The target is a YcfA family protein from Pseudomonadota.

Target sequence: MKGSEFLKRIRKLAKHRGLAFEWHPNLGKGSHGVLKLGDRRTVLRNPRDELKTGTLHAMLKQLGLKEEDI

Starting nanobody, numbered sequentially along the chain: QVQLQESGGGLVQPGGSLRLSCAASGRTSGILEMGWFRQAPGKGREFVASIIWDDGDTDYTDSVKGRFTISRDNAKNTMYLQMNNLKPEDTATYYCARFRIVTILKRPEDVDHWGQGTQVTVSS

In silico complex, binder last:
């Protein structure tokens, strides 16, 4: 899935669970954005890019989630 | 910088409708989320509605759910607020806002650009 689809799914999950959600886009050229969910966070370089399976699993783990949660 | 221009405010009777517009001009690339805040005399600015620019996903404060509809036209860089079944408690100055981040907590501190405001008055 693309990074933008991942962000959308995490935002919806945060709404359903009453968790804080923040998306901080790139802070400059070459910077990656920060996604915050509750007390956890992960990084996303470019929302337009397709997420590799390994990257997706690592991001979910950092957010305390499993693939079935999204 | 981006410039935000509201229009469509006015005086209306209870139960009436208004449609607010907010045209964005200047530096409009990279818009993440836009929304509406309102401010009654002697009160702070309160969140009304927001829309994610890319996917059209919306959020509303509870007191306006079912009565207000936010929308946008990406081609015109314009956001709209359709306000139906207006009540006296909806009386306020309505401000167009561009958020600097995407968040669920819609605080004025997360807004990086404001419009000048448009007055909406609902009176019998």
């Amino acid at each position: 899935m693309k990074g933008s689809e991942f962000l959308k799914r995490i935002r919806k999950l945060a709404k359903h669970r009453g968790l804080a959600f923040e998306w901080h886009p790139n802070l400059g050229k070459g910077s990656h954005g920060v996604l915050k969910l509750g007390d956890r966070r992960t990084v996303l370089r470019n929302p337009r890019d397709e997420l590799k399976t390994g990257t997706l699993h690592a991001m979910l783990k950092q957010l305390g989630l499993k693939e079935e949660d999204i | 910088q981006v410039q935000l221009q509201e229009s469509g405010g006015g005086l209306v009777q209870p139960g009436g409708s208004l449609r607010l517009s907010c045209a964005a001009s200047g530096r409009t690339s990279g818009i993440l989320e836009m929304g509406w805040f309102r401010q009654a005399p002697g009160k702070g600015r309160e969140f009304v509605a927001s829309i994610i620019w890319d996917d059209g996903d919306t959020d509303y404060t509870d007191s306006v759910k079912g009565r207000f509809t936010i929308s946008r036209d990406n081609a015109k860089n314009t956001m709209y607020l359709q306000m139906n079944n207006l009540k006296p408690e909806d009386t306020a100055t309505y401000y167009c806002a561009r958020f600097r981040i995407v968040t669920i907590l819609k605080r004025p501190e997360d807004v990086d650009h404001w419009g000048q405001g448009t007055q909406v008055t609902v009176s019998s």

Every structure and outcome below was computed, and none has been confirmed by experiment.

## Mutant 1: R100F/I104V

In simulations of the complex, R100F/I104V was predicted to bind far less favorably than the parent, here the starting nanobody. In the binder's CDR3, R100 had only grazed target P25, while I104 lay against target A14, K15 and F21. The mutant could not be placed reliably on the target. Valine may have been too short to fill that patch, though the phenylalanine could also have been responsible.

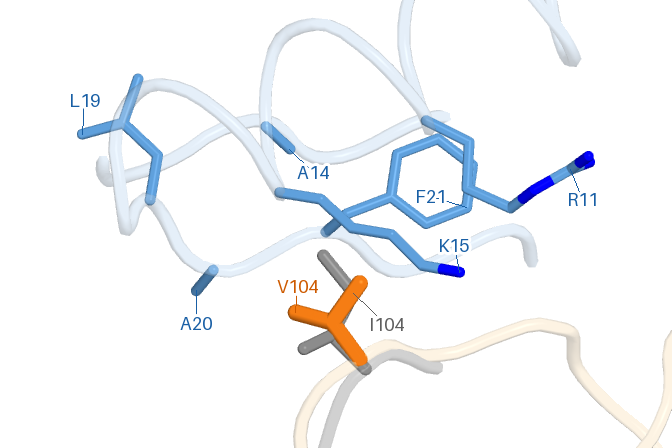
I104V, with the old side chain in gray, the new one in orange and target residues, including A14, K15 and F21, in blue. Dashes in these pictures mark polar contacts in a single prediction; the text goes by what most predictions agree on, which may be fewer bonds.

## Mutant 2: I52Q/D55Y

For I52Q/D55Y, predicted binding was much lower. Both CDR2 residues had engaged R11 on a target helix, I52 through nonpolar contact and D55 through a salt bridge. The swaps made the first polar and the second uncharged, which plausibly loosened the hold on this arginine. No dependable binding mode emerged.

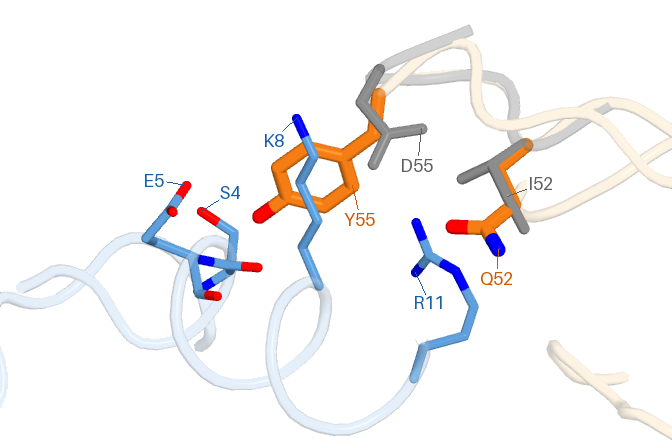
I52Q/D55Y laid onto the parent's pose, near target S4, E5, K8 and R11.

## Mutant 3: I52D/V102F

The computed verdict on I52D/V102F was a large loss. Binder V102 had nestled against F21 and W23 on a target strand and shared a backbone hydrogen bond with W23. Phenylalanine may have crowded these rings, while aspartate gave up the nonpolar surface that I52 offered target R11. With the mutant's placement uncertain, neither explanation could be checked.

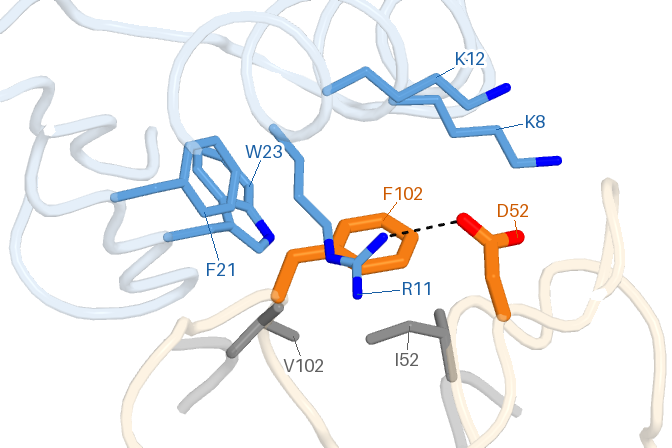
I52D/V102F, with target K8, R11, K12, F21 and W23.

## Mutant 4: R100I/I101T

As a variant of the parent, R100I/I101T was predicted to be a far weaker binder, and it found no convincing position on the target. Binder I101 had rested against target E22 and H24. Threonine keeps the branched shape of isoleucine but is smaller and more polar, so it may have covered them poorly. The swap at the more peripheral R100 could also have contributed.

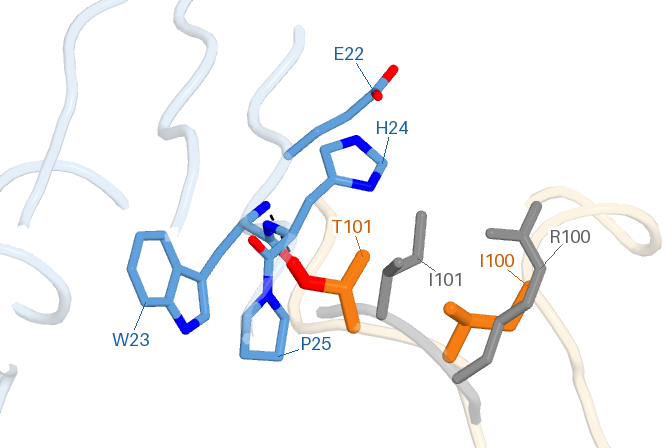
R100I/I101T, with target E22, W23, H24 and P25.

## Mutant 5: R100N/V102Y

R100N/V102Y, compared with the parent, was predicted to reduce affinity sharply, and its docking was unresolved. Once more, an aromatic ring replaced the compact binder valine beside target F21 and W23. The extra bulk may have pushed the backbones out of hydrogen-bonding range, although the accompanying loss of binder R100 left the cause open.

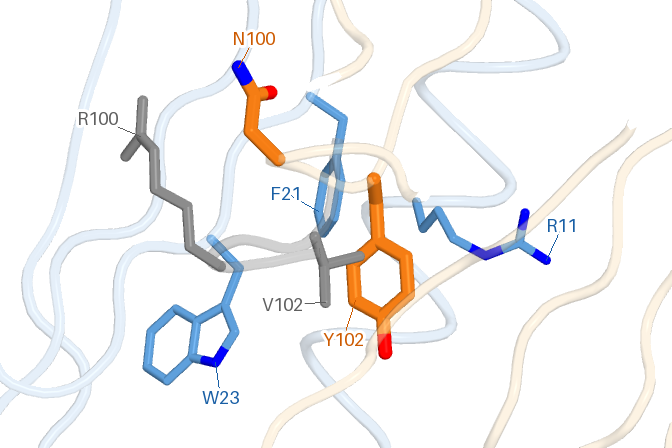
R100N/V102Y, with target R11, F21 and W23.

## Mutant 6: I52Y/F99R

With I52Y/F99R, the binder was expected to hold the target less avidly. Tyrosine put a broad ring where I52 had met target R11. Binder F99 had no consistent contact with the target, but a charge there might have disturbed the base of CDR3. No trustworthy complex was obtained to separate these possibilities.

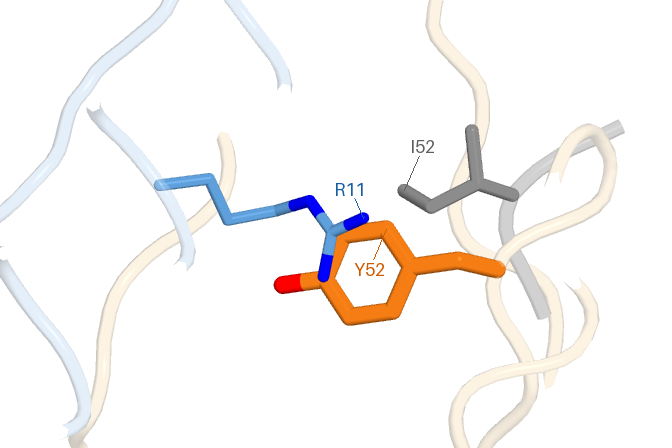
I52Y beside target R11.

## Mutant 7: I101V

In simulations, I101V was predicted to bind less favorably than the parent and lacked a well-defined placement. This lone swap removed just one carbon from the side chain lying against target E22 and H24. Because valine is still nonpolar and branched, the result suggested that the reach of isoleucine mattered here.

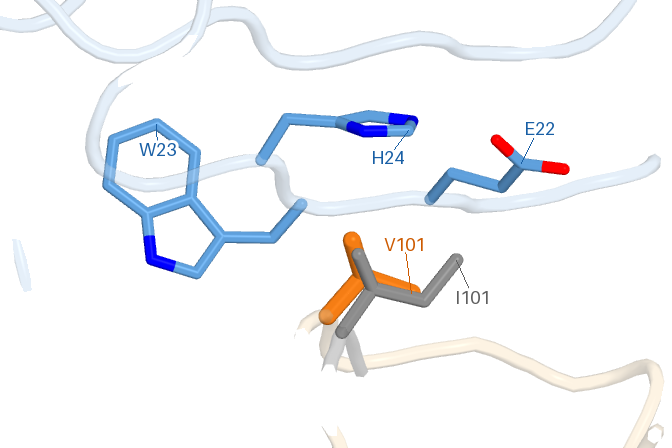
I101V, with target E22, W23 and H24.

## Mutant 8: D57S/I101Y

For D57S/I101Y, modelled binding was lower, with no reliable arrangement of the two chains. In CDR2, D57 had leaned on target R11 and formed a salt bridge with it, which neutral serine cannot do. Tyrosine may also have been too bulky beside target E22 and H24. The starting nanobody remained the parent.

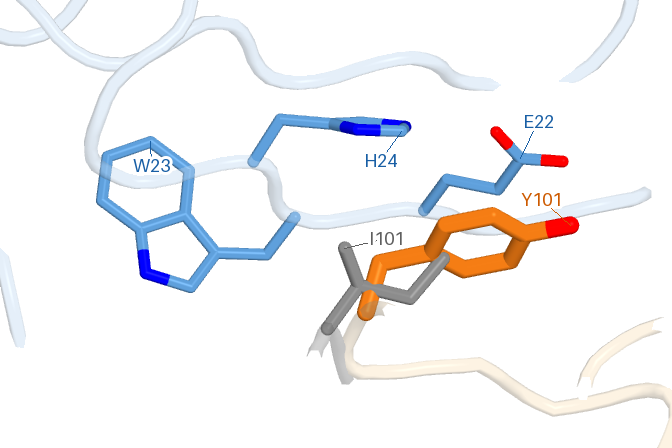
I101Y, with target E22, W23 and H24.

## Mutant 9: T103S

The prediction for T103S was a gain in binding. Serine retained the hydrogen bond that this CDR3 threonine had made to the backbone of target F21, and binder R107 gained a salt bridge with target E22. Dropping the threonine's methyl group may have let the loop settle more comfortably along the strand. T103S became the parent.

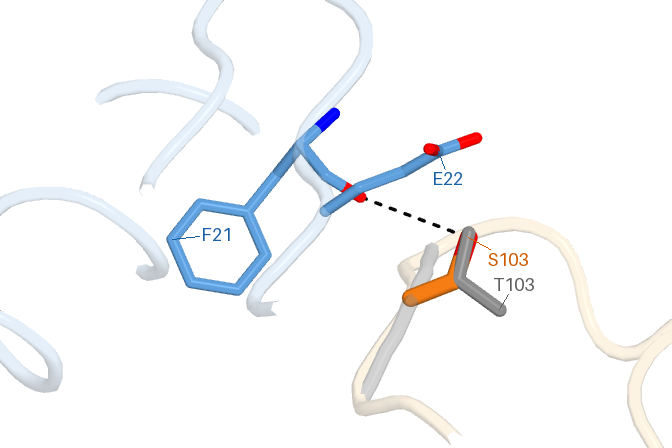
T103S, with target F21 and E22.

## Mutant 10: R100S/I104L

Relative to the new parent, R100S/I104L was predicted to be a stronger binder. Like isoleucine, L104 fitted against target A14, K15 and F21 and shared a backbone hydrogen bond with F21. S100 brushed target P25, where the arginine had brushed both H24 and P25.

Elsewhere, binder D57 added a salt bridge to target K15 and binder V102 regained contact with target F21, while binder S103 lost its hydrogen bond. Leucine branches farther from the backbone and may have suited the patch between helix and strand better, but neither swap was tested alone. Both were carried forward.

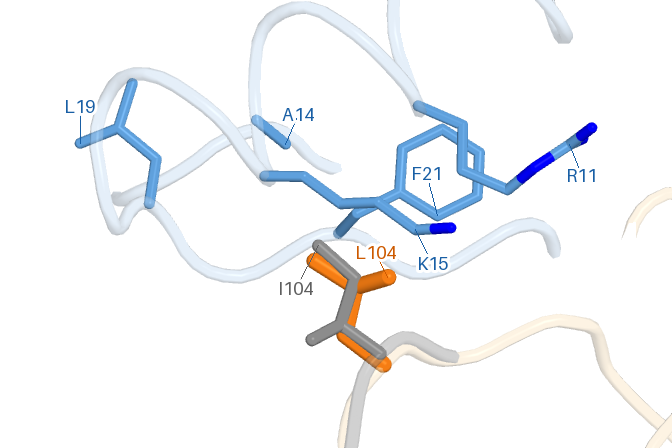
I104L, with target R11, A14, K15, L19 and F21.

## Mutant 11: D54H/D59Q

D54H/D59Q was predicted to cut affinity severely compared with the parent, and its binding mode was uncertain. Binder D54 had only skimmed target S4. Binder D59, paired with target K15 in the starting design, no longer had a stable partner. Such sparse contacts did not explain the loss, though removing negative charge from CDR2 may have weakened its attraction to the basic target helix.

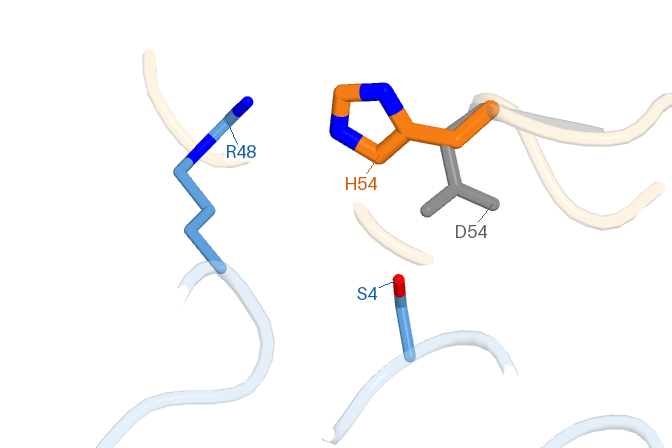
D54H laid onto the parent's pose, near target S4 and R48.

## Mutant 12: D54Y/D57Q

With D54Y/D57Q, the binder was expected to bind much less avidly, and no credible docking was found. In the parent, D57 formed salt bridges with target R11 and K15. Glutamine can hydrogen bond but has no charge to match them, a plausible cause of the loss. The large tyrosine near target S4 may have shared the blame.

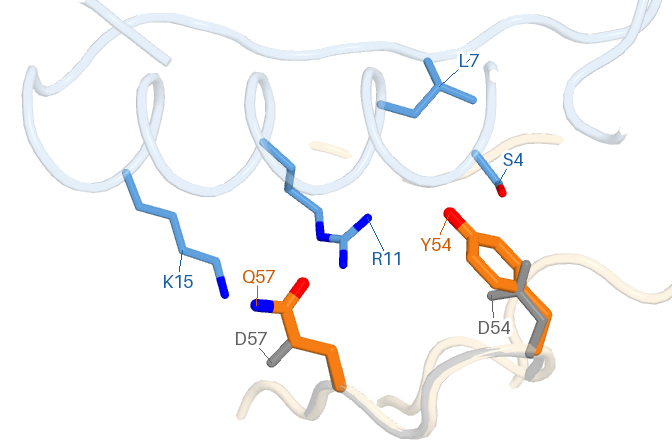
D54Y/D57Q laid onto the parent's pose, near target S4, L7, R11 and K15.

## Mutant 13: S100K/D110N

In simulations, S100K/D110N was predicted to bind more favorably than the parent. Binder K100 only grazed target P25, as serine had, and binder position 110 made no lasting contact before or after. The contacts therefore offered no explanation. An indirect effect on the shape or charge of CDR3 was possible, and the pair passed into the parent together.

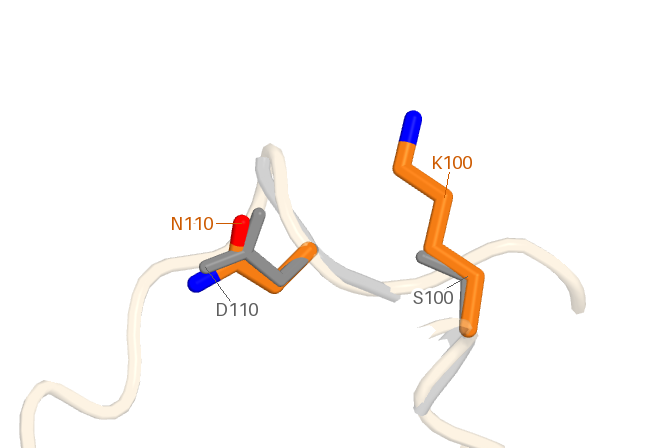
S100K/D110N, with no target residue close enough to be drawn.

## Mutant 14: D54E/V102T

For D54E/V102T, computed binding was far lower, and the mutant's position could not be established. Threonine is about the size of valine but brought a hydroxyl to the site facing target F21 and W23, where a nonpolar group probably fitted better. Binder D54 had no steady contact in this parent and glutamate kept its charge, although the longer side chain might still have disturbed CDR2.

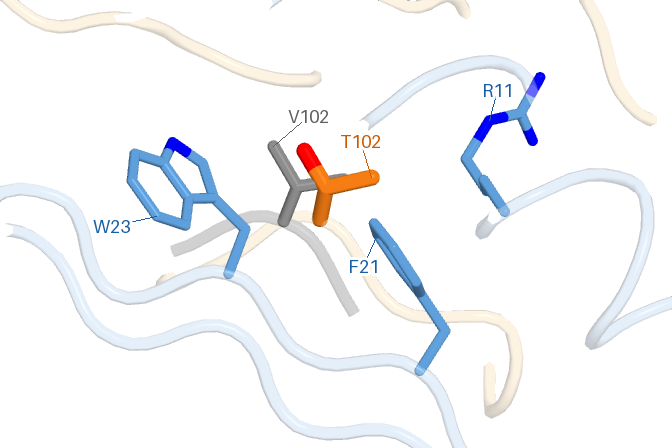
V102T, with target R11, F21 and W23.

## Mutant 15: L32P

The computed call for L32P was a loss of binding. In CDR1, proline still met target P25, as leucine had. The contact changes lay in CDR3: V102 lost target F21, and L104 lost its backbone hydrogen bond with F21 while gaining contact with target R11. The short, rigid proline may have altered how the neighboring loop sat on the target.

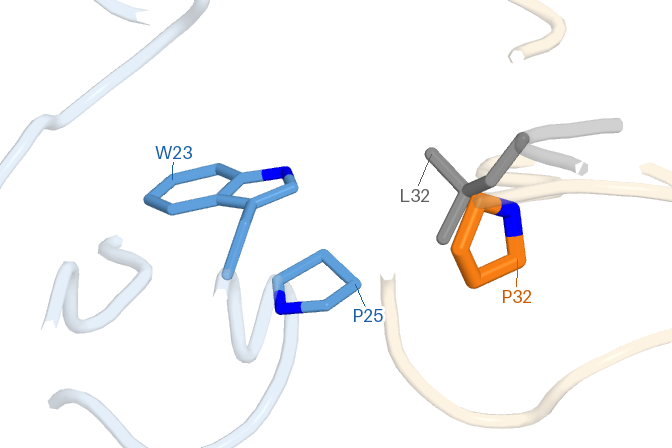
L32P, with target W23 and P25.

## Mutant 16: L32K

As a variant of the parent, L32K was predicted to be a much weaker binder. Lysine also reached target P25, but the nanobody shifted on the target and binder V102 again lost target F21. Both swaps at this position thus kept the local contact and disturbed a more distant one, suggesting that leucine's nonpolar bulk helped to seat CDR3.

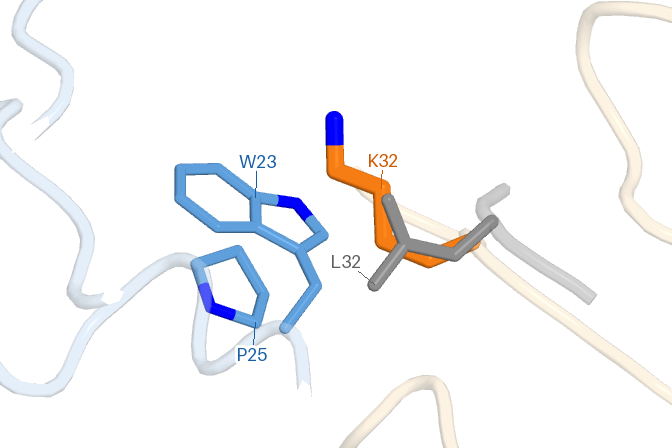
L32K, with target W23 and P25.

## What the predictions favor

The best design was mutant 13, carrying R100K/T103S/I104L/D110N relative to the start. It was predicted to bind far better than the starting nanobody, with moderate confidence in the modelled interface.

Final sequence: QVQLQESGGGLVQPGGSLRLSCAASGRTSGILEMGWFRQAPGKGREFVASIIWDDGDTDYTDSVKGRFTISRDNAKNTMYLQMNNLKPEDTATYYCARFKIVSLLKRPENVDHWGQGTQVTVSS

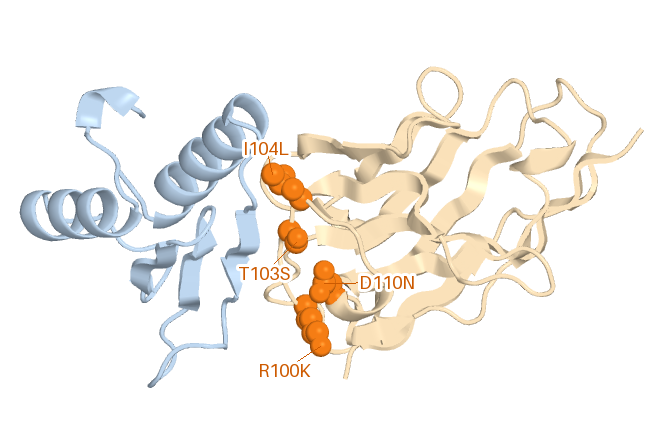
The final complex, with the target in pale blue, the binder in pale orange and side chains that differ from the start as orange spheres.

The predictions favor a CDR3 that runs along the target strand, with backbone hydrogen bonds from binder V102 to target W23 and from binder L104 to target F21. Its contact residues are aliphatic: isoleucine at 101 against target H24, compact valine at 102 against target F21 and W23, and leucine at 104 against target A14, K15 and F21. Serine is preferred to threonine at 103, and CDR1 is best served by leucine at 32, against target P25.

Facing the target helix, they favor an acidic CDR2, with binder D55 paired to target R11, binder D57 to both R11 and K15, and binder I52 giving R11 a nonpolar surface.

They argue against shortening I101 and against proline or lysine at 32. Neutralizing the CDR2 aspartates, replacing I52 and putting aromatic or polar groups at 101 or 102 also look unfavorable, although those swaps were only tested in pairs.